Design review of a nanobody against YtxJ

The target was the bacterial bacillithiol system redox-active protein YtxJ.

Target sequence: MNPIDLTERNLPENCYLFKHSTACPVSHGAAEEVKKGSFNLPLYWVNVIQQRDLSNWVAEKYQVKHESPQLILIKENKPVQVWNHREIYLENFTV

Starting nanobody, numbered sequentially along the chain: QVQLQESGGGLVQPGGSLRLSCAASGTDFSKHMMGWYRQAPGKERELVASINFADRTEYAESVEGRFTISRDNVKNTLYLQMNSLKPEDTAMYYCRDLVTDSWGQGTQVTVSS

A model of the two together, with the target as the first chain:
Amino acid sequence: MNPIDLTERNLPENCYLFKHSTACPVSHGAAEEVKKGSFNLPLYWVNVIQQRDLSNWVAEKYQVKHESPQLILIKENKPVQVWNHREIYLENFTV
Amino acid sequence: QVQLQESGGGLVQPGGSLRLSCAASGTDFSKHMMGWYRQAPGKERELVASINFADRTEYAESVEGRFTISRDNVKNTLYLQMNSLKPEDTAMYYCRDLVTDSWGQGTQVTVSS
């Protein structure tokens, strides 16, 4: 499944949202792990540096403390699971 | 397979207390968002309480201050402490793992004089 770049303040009720940065080795590692995943829901990406307003909107909308890198599983418009930093590895987010 | 098994329901007088348990197997739900739902006869199932990945809790307005959701990650068990029970709390209570979208079979709570 190809990632979808987040371009506006709108996310489906059921999706994954990945916050990433090009300036951090931990974020590069997390991005590589996410790319290996098979997701049964749409996977959205937001760059926390280049798209700061959208990244902040995500944190405000879902009431999830902003972290980078961060992967959020959203179901029924709720953040049902969150992985931060080095928690983002394939075995940890595939169920 | 993820399995959720509720227990602790029963008949109780108004003002009484019950503690529901939901034992989970087949997954470690310590970082999952979990919820208790209830369904009274002729009504739609409604969320009663939830606990998120960081142990932050939320409650339906009708039960806030009277019910407490918690979990024991060693026993892989979710709890609902119900105090000051009212006849309108009568319902089948279900636990749900919102990450796996798994439901238990339900446990009946009946509040009657």

No experiment stands behind the structures or binding outcomes described here; all are computed predictions.

The first design changed the binder's histidine 32 to leucine in CDR1, and its predicted effect on binding was unfavorable. His32 had only grazed the target's Val80 and Gln81, yet the variant could not be placed reliably. So faint a contact did not explain the loss, and the starting sequence remained the reference.

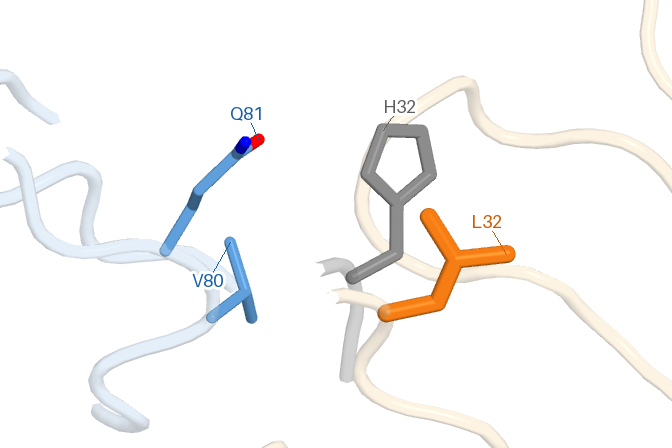
Histidine 32 to leucine near Val80 and Gln81, with the old side chain gray, the new one orange and target residues blue. Throughout, dashed lines are the polar contacts of just the one model drawn; the text goes by what most predictions agree on, which may be fewer bonds.

The variant with aspartate 101 to glycine, in CDR3, was predicted to bind about as tightly as the reference. Asp101 had merely brushed the target's Lys75, and glycine made no lasting contact. Elsewhere, binder Phe53 gained packing on target Gln81, while binder Lys31 lost its salt bridge to target Glu87. The mutation was not kept.

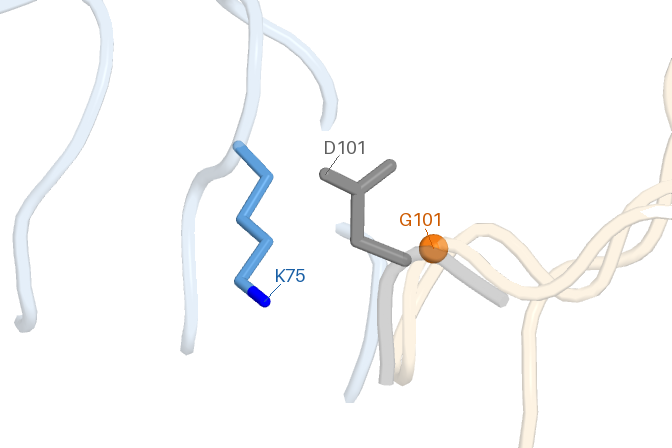
Aspartate 101 to glycine near the target's Lys75.

Arginine 96 to asparagine, also in CDR3, was a probable impairment in the model. Arg96 had formed a salt bridge with Glu76 in a target loop. Short, neutral asparagine could not replace that charge pairing, which may be why no dependable binding mode emerged.

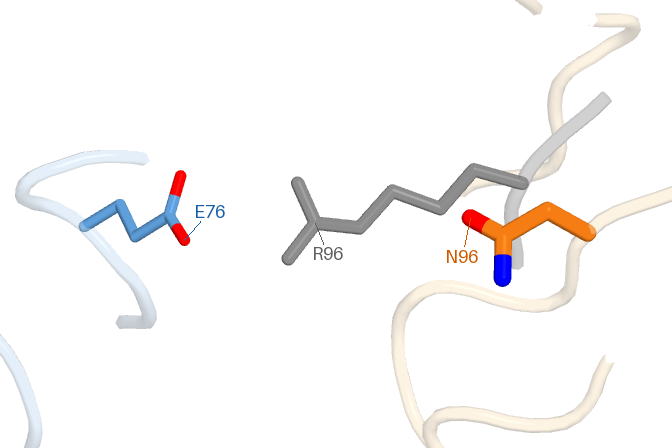
Arginine 96 to asparagine near the target's Glu76.

For leucine 98 to glycine in CDR3, the predicted outcome was a loss of affinity. Leu98 had packed against Val80 on a target strand. Removing the side chain presumably left that hydrophobic surface uncovered, and the docking became uncertain.

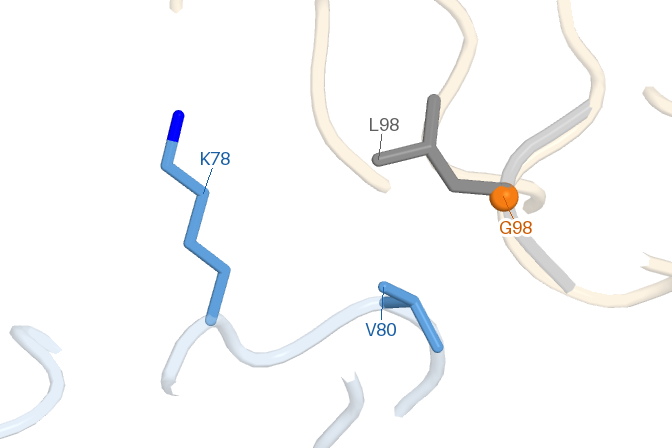
Leucine 98 to glycine near the target's Lys78 and Val80.

The computed effect of leucine 98 to tyrosine was favorable. Tyrosine kept the packing on target Val80, perhaps covering it more fully, and binder Asp101 gained a salt bridge to target Lys75. This design became the reference.

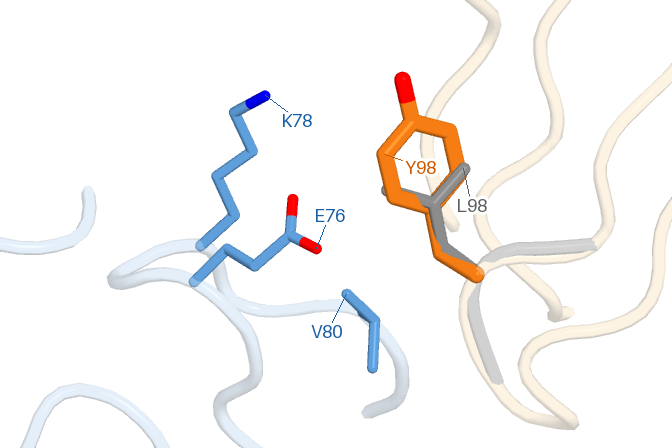
Leucine 98 to tyrosine near the target's Glu76, Lys78 and Val80.

With asparagine 52 to leucine in CDR2, the nanobody was predicted to bind far less tightly than the reference. Asn52 had no consistent contact with the target, yet the variant had no credible pose. The contacts offered no explanation, though the small polar side chain may have supported its own loop.

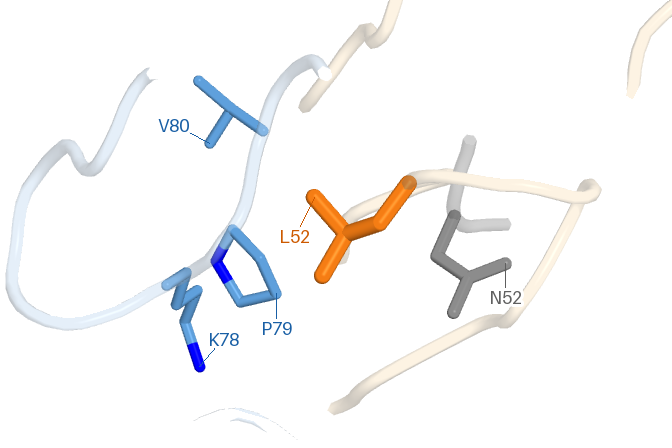
Asparagine 52 to leucine near the target's Lys78, Pro79 and Val80.

Tyrosine 98 to valine was modelled as a large impairment. Tyr98 had rested on the target's Val80, whereas the valine variant found no reliable placement. Valine is hydrophobic, but it may have been too short to fill the same space.

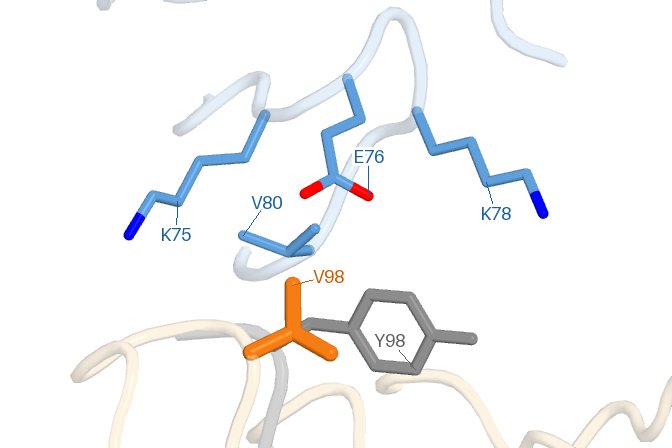
Tyrosine 98 to valine near the target's Lys75, Glu76, Lys78 and Val80.

For tyrosine 98 to glutamate, the prediction was a loss of affinity, with the pose left in doubt. The mutation put a charge where the ring had met the target's nonpolar Val80, and burying a carboxylate there would probably be costly.

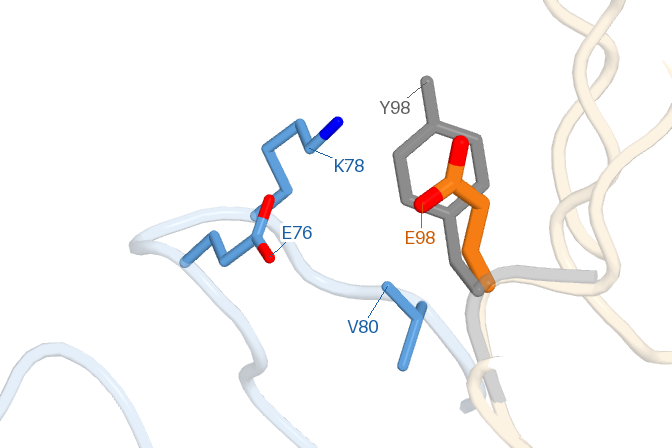
Tyrosine 98 to glutamate near the target's Glu76, Lys78 and Val80.

The next design combined aspartate 28 to proline and methionine 33 to glutamate, both in CDR1, with tyrosine 98 to methionine. Its predicted effect was strongly unfavorable. Asp28 had no stable target contact. Met33 had packed on the target's Lys78 and Val80 and formed a backbone-to-backbone hydrogen bond with Val80, which Tyr98 also touched. No trustworthy complex emerged. A charge beside Val80 was a plausible cause, but the mutations could not be separated.

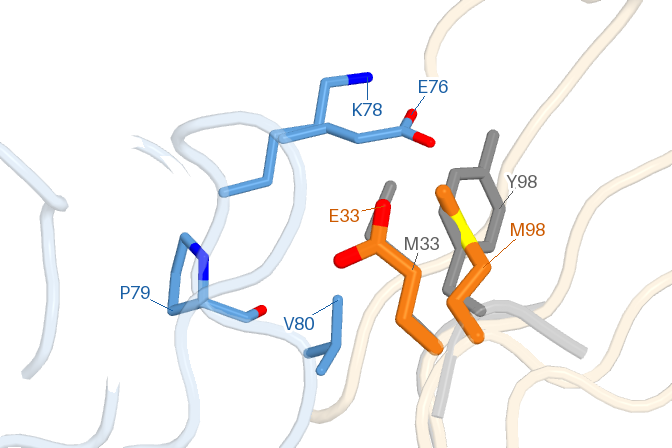
Methionine 33 to glutamate and tyrosine 98 to methionine near the target's Glu76, Lys78, Pro79 and Val80.

A variant carrying methionine 33 to alanine, tyrosine 98 to methionine and aspartate 101 to glutamate was predicted to bind more tightly than the reference. Ala33 gave up the contact with target Lys78 but kept the backbone hydrogen bond and packing at Val80, where Met98 also packed. The longer Glu101 retained the salt bridge to target Lys75 and added packing against it.

Elsewhere, the binder's framework Tyr37 gained a hydrogen bond to target Glu76, binder Phe53 left target Val64 and gained Val80 and Gln81, and binder Lys31 lost its bridge to Glu87. No single mutation could be credited, and all three passed into the new reference.

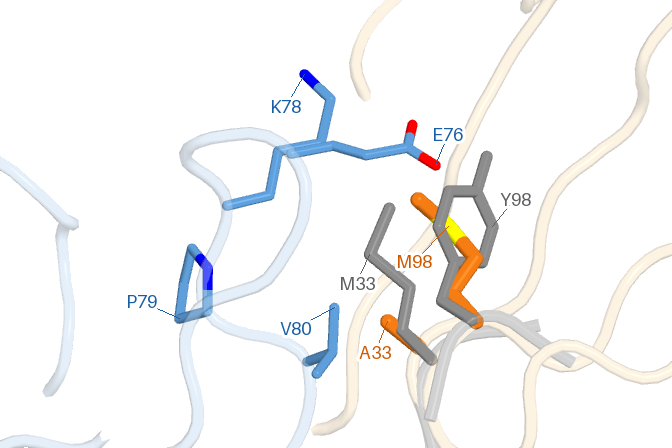
Tyrosine 98 to methionine and methionine 33 to alanine near the target's Glu76, Lys78, Pro79 and Val80.

Histidine 32 to tryptophan was a severe impairment in the model, with no convincing pose. His32 still lay only at the fringe of the target's Val80 and Gln81. Since leucine had also fared poorly, histidine may have helped shape CDR1 next to the backbone hydrogen bond at position 33.

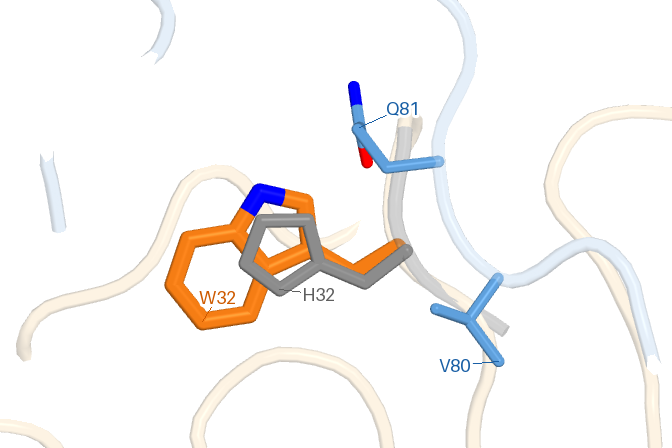
Histidine 32 to tryptophan near the target's Val80 and Gln81.

For methionine 98 to phenylalanine, the predicted outcome was a large loss of affinity. Met98 had packed on target Val80, but the variant could not be docked with confidence. Tyrosine had helped here earlier, so a ring alone was not the explanation. The missing hydroxyl or the altered residues at 33 and 101 might have mattered.

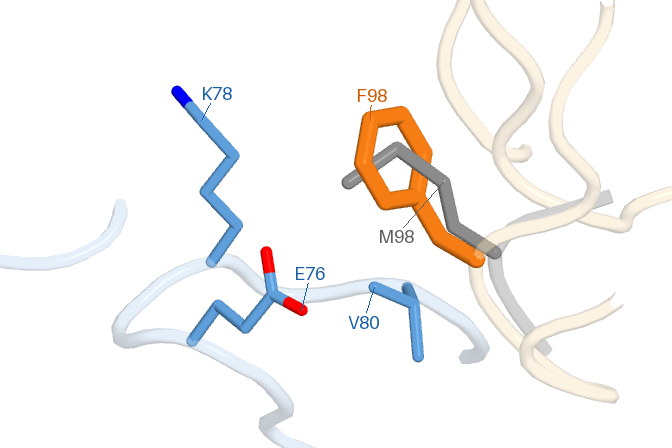
Methionine 98 to phenylalanine near the target's Glu76, Lys78 and Val80.

Glutamate 58 to arginine in CDR2, arginine 96 to glycine and glutamate 101 to arginine together had a strongly unfavorable computed effect. The original residues had formed salt bridges with the target's Lys78, Glu76 and Lys75, respectively. The variant set positive charges opposite the lysines and removed the partner of Glu76. That likely explained its unresolved pose, although the share of each mutation was unknown.

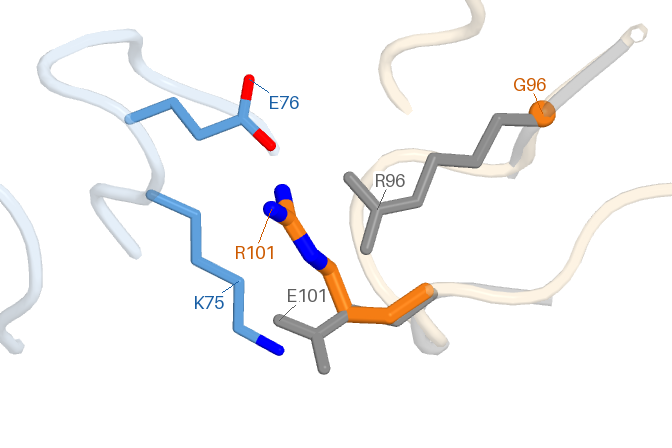
Glutamate 101 to arginine and arginine 96 to glycine, laid onto the reference pose near the target's Lys75 and Glu76.

The variant with arginine 56 to glycine, in CDR2, was expected to bind much less tightly than the reference. Arg56 had packed against and hydrogen-bonded to Gln63 in a target loop, while glycine held no contact. Binder Phe53 shifted from target Val80 and Gln81 toward Val64, and binder Tyr37 lost its bond to Glu76. The long side chain thus seemed to steady the wider interface.

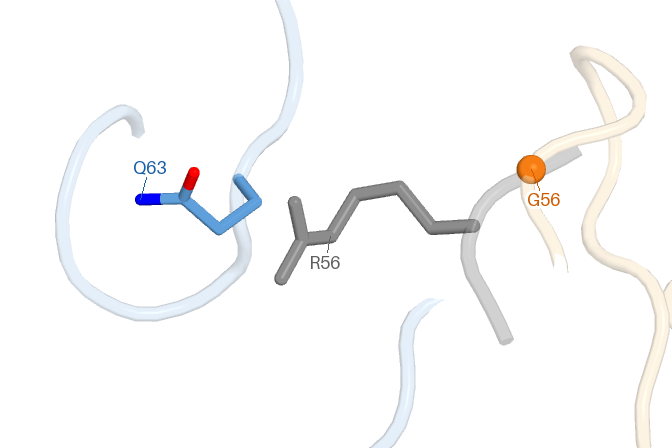
Arginine 56 to glycine near the target's Gln63.

Phenylalanine 53 to tryptophan in CDR2 was a probable impairment in the prediction. Phe53 had lain along the target strand from Pro79 to Val82. Tryptophan reached Val64 but lost Gln81, binder Tyr37 lost its hydrogen bond, and binder Glu101 came close to the like-charged target Glu76. The larger ring may have nudged the nanobody out of position.

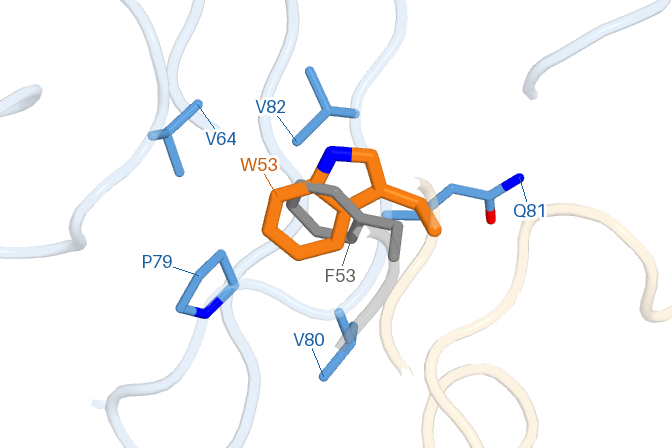
Phenylalanine 53 to tryptophan near the target's Val64 and Pro79 to Val82.

For lysine 31 to phenylalanine in CDR1, together with alanine 33 to proline and asparagine 52 to tyrosine, the prediction was a large loss of affinity without a settled pose. Lys31 had only skimmed the target's Val80 and Gln81, and Asn52 its Pro79. Proline lacks the amide hydrogen that Ala33 may have donated to the Val80 backbone, but any of the mutations could have contributed.

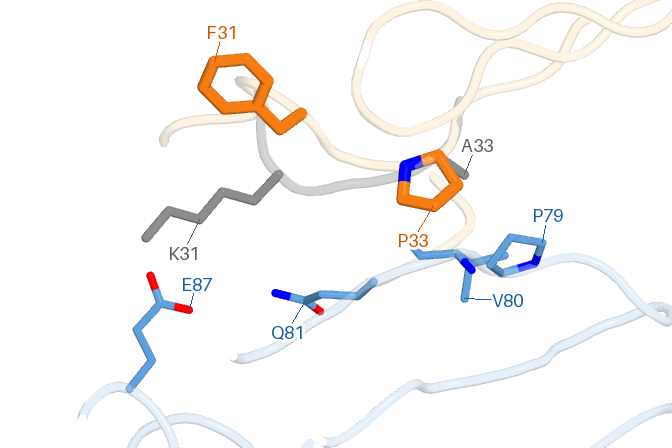
Lysine 31 to phenylalanine and alanine 33 to proline, laid onto the reference pose near the target's Pro79, Val80, Gln81 and Glu87.

The predicted effect of asparagine 52 to isoleucine was unfavorable. Isoleucine turned a glancing contact with target Pro79 into packing. Binder Arg56 gained a hydrogen bond to the target's Tyr62 backbone, and binder Met98 reached Lys78. However, binder Phe53 again traded Val80 and Gln81 for Val64, suggesting that its position mattered more than the added contacts.

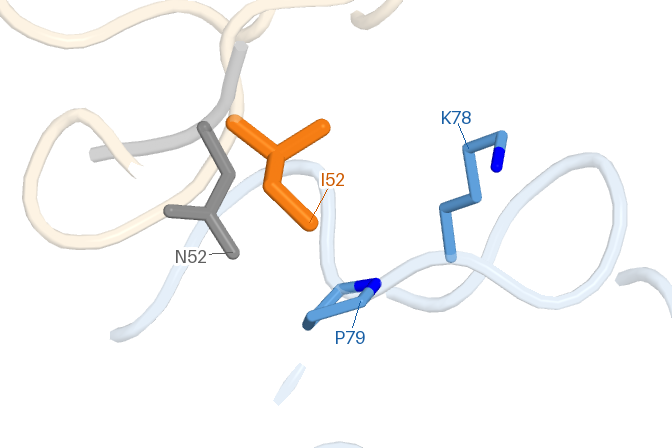
Asparagine 52 to isoleucine near the target's Lys78 and Pro79.

With serine 50 to tyrosine in CDR2, the nanobody was predicted to bind more tightly than the reference. Ser50 had hardly reached the target's Lys78. Tyrosine packed against that lysine and hydrogen-bonded to the backbone of target Pro79, apparently filling a gap without costing other contacts. This design became the reference.

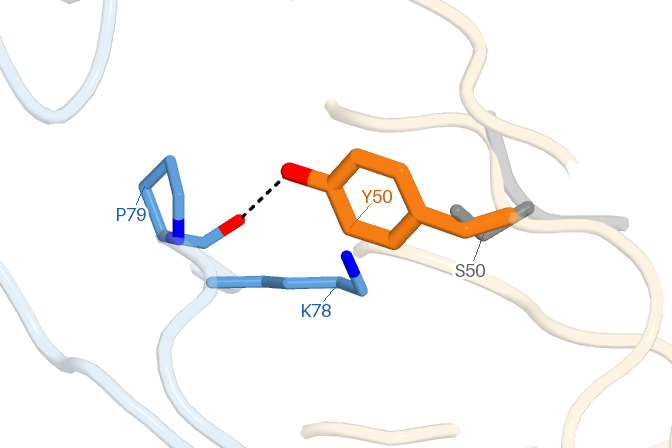
Serine 50 to tyrosine near the target's Lys78 and Pro79.

Asparagine 52 to histidine was modelled as a large impairment. Like asparagine, histidine barely met the target's Pro79, but the neighboring binder Phe53 lost its packing there. Every replacement tried at 52 was bulkier than asparagine, so crowding of the loop was a possible common cause.

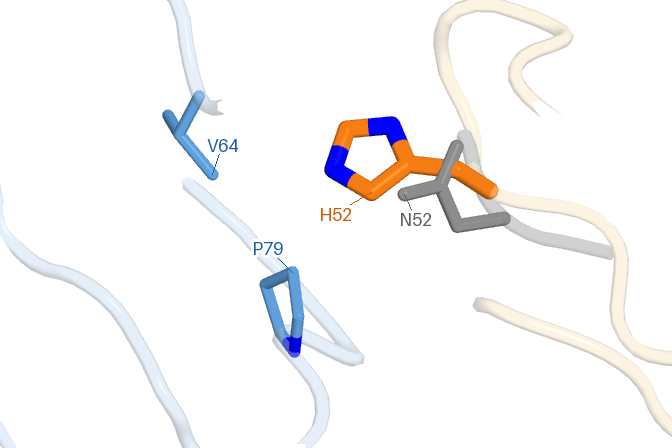
Asparagine 52 to histidine near the target's Val64 and Pro79.

The best design overall carried methionine 33 to alanine, serine 50 to tyrosine, leucine 98 to methionine and aspartate 101 to glutamate. It was predicted to bind far better than the starting nanobody, with a confidently modelled interface.

Final sequence: QVQLQESGGGLVQPGGSLRLSCAASGTDFSKHAMGWYRQAPGKERELVAYINFADRTEYAESVEGRFTISRDNVKNTLYLQMNSLKPEDTAMYYCRDMVTESWGQGTQVTVSS

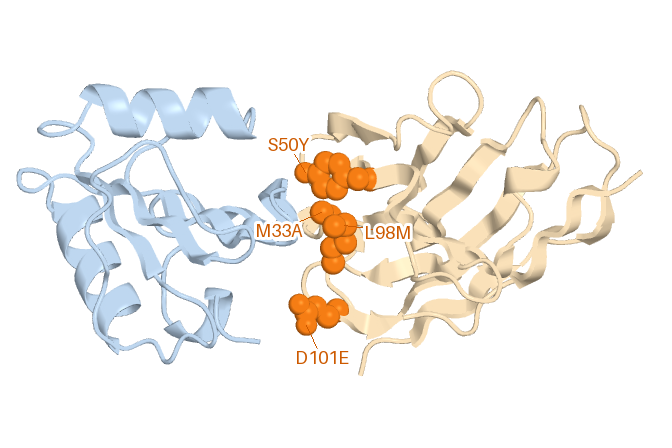
The whole final complex, with the target pale blue, the binder pale orange and side chains that differ from the start as orange spheres.

The predictions favored a binder built around the target strand from Lys78 to Val82. At Val80, that meant a backbone hydrogen bond from an uncharged residue 33, with alanine sufficient, and packing from Phe53, Met98 and Val99, the last also hydrogen-bonding through its backbone to Lys75. Position 98 accepted leucine, tyrosine or methionine in their respective designs. Target Lys78 suited packing from Tyr50 and framework Leu47, with Tyr50 also bonding to the Pro79 backbone.

Around this core, the models favored complementary polar groups on the binder: Glu58 for Lys78, Glu101 for Lys75, Arg96 and Tyr37 for Glu76, and Arg56 for Gln63. They disfavored glycine, valine, glutamate or phenylalanine at 98, tryptophan at 53, shortening Arg56 or Arg96, and the combined disruption of the salt bridges. They also favored leaving His32 and Asn52 alone, despite how little either touched the target.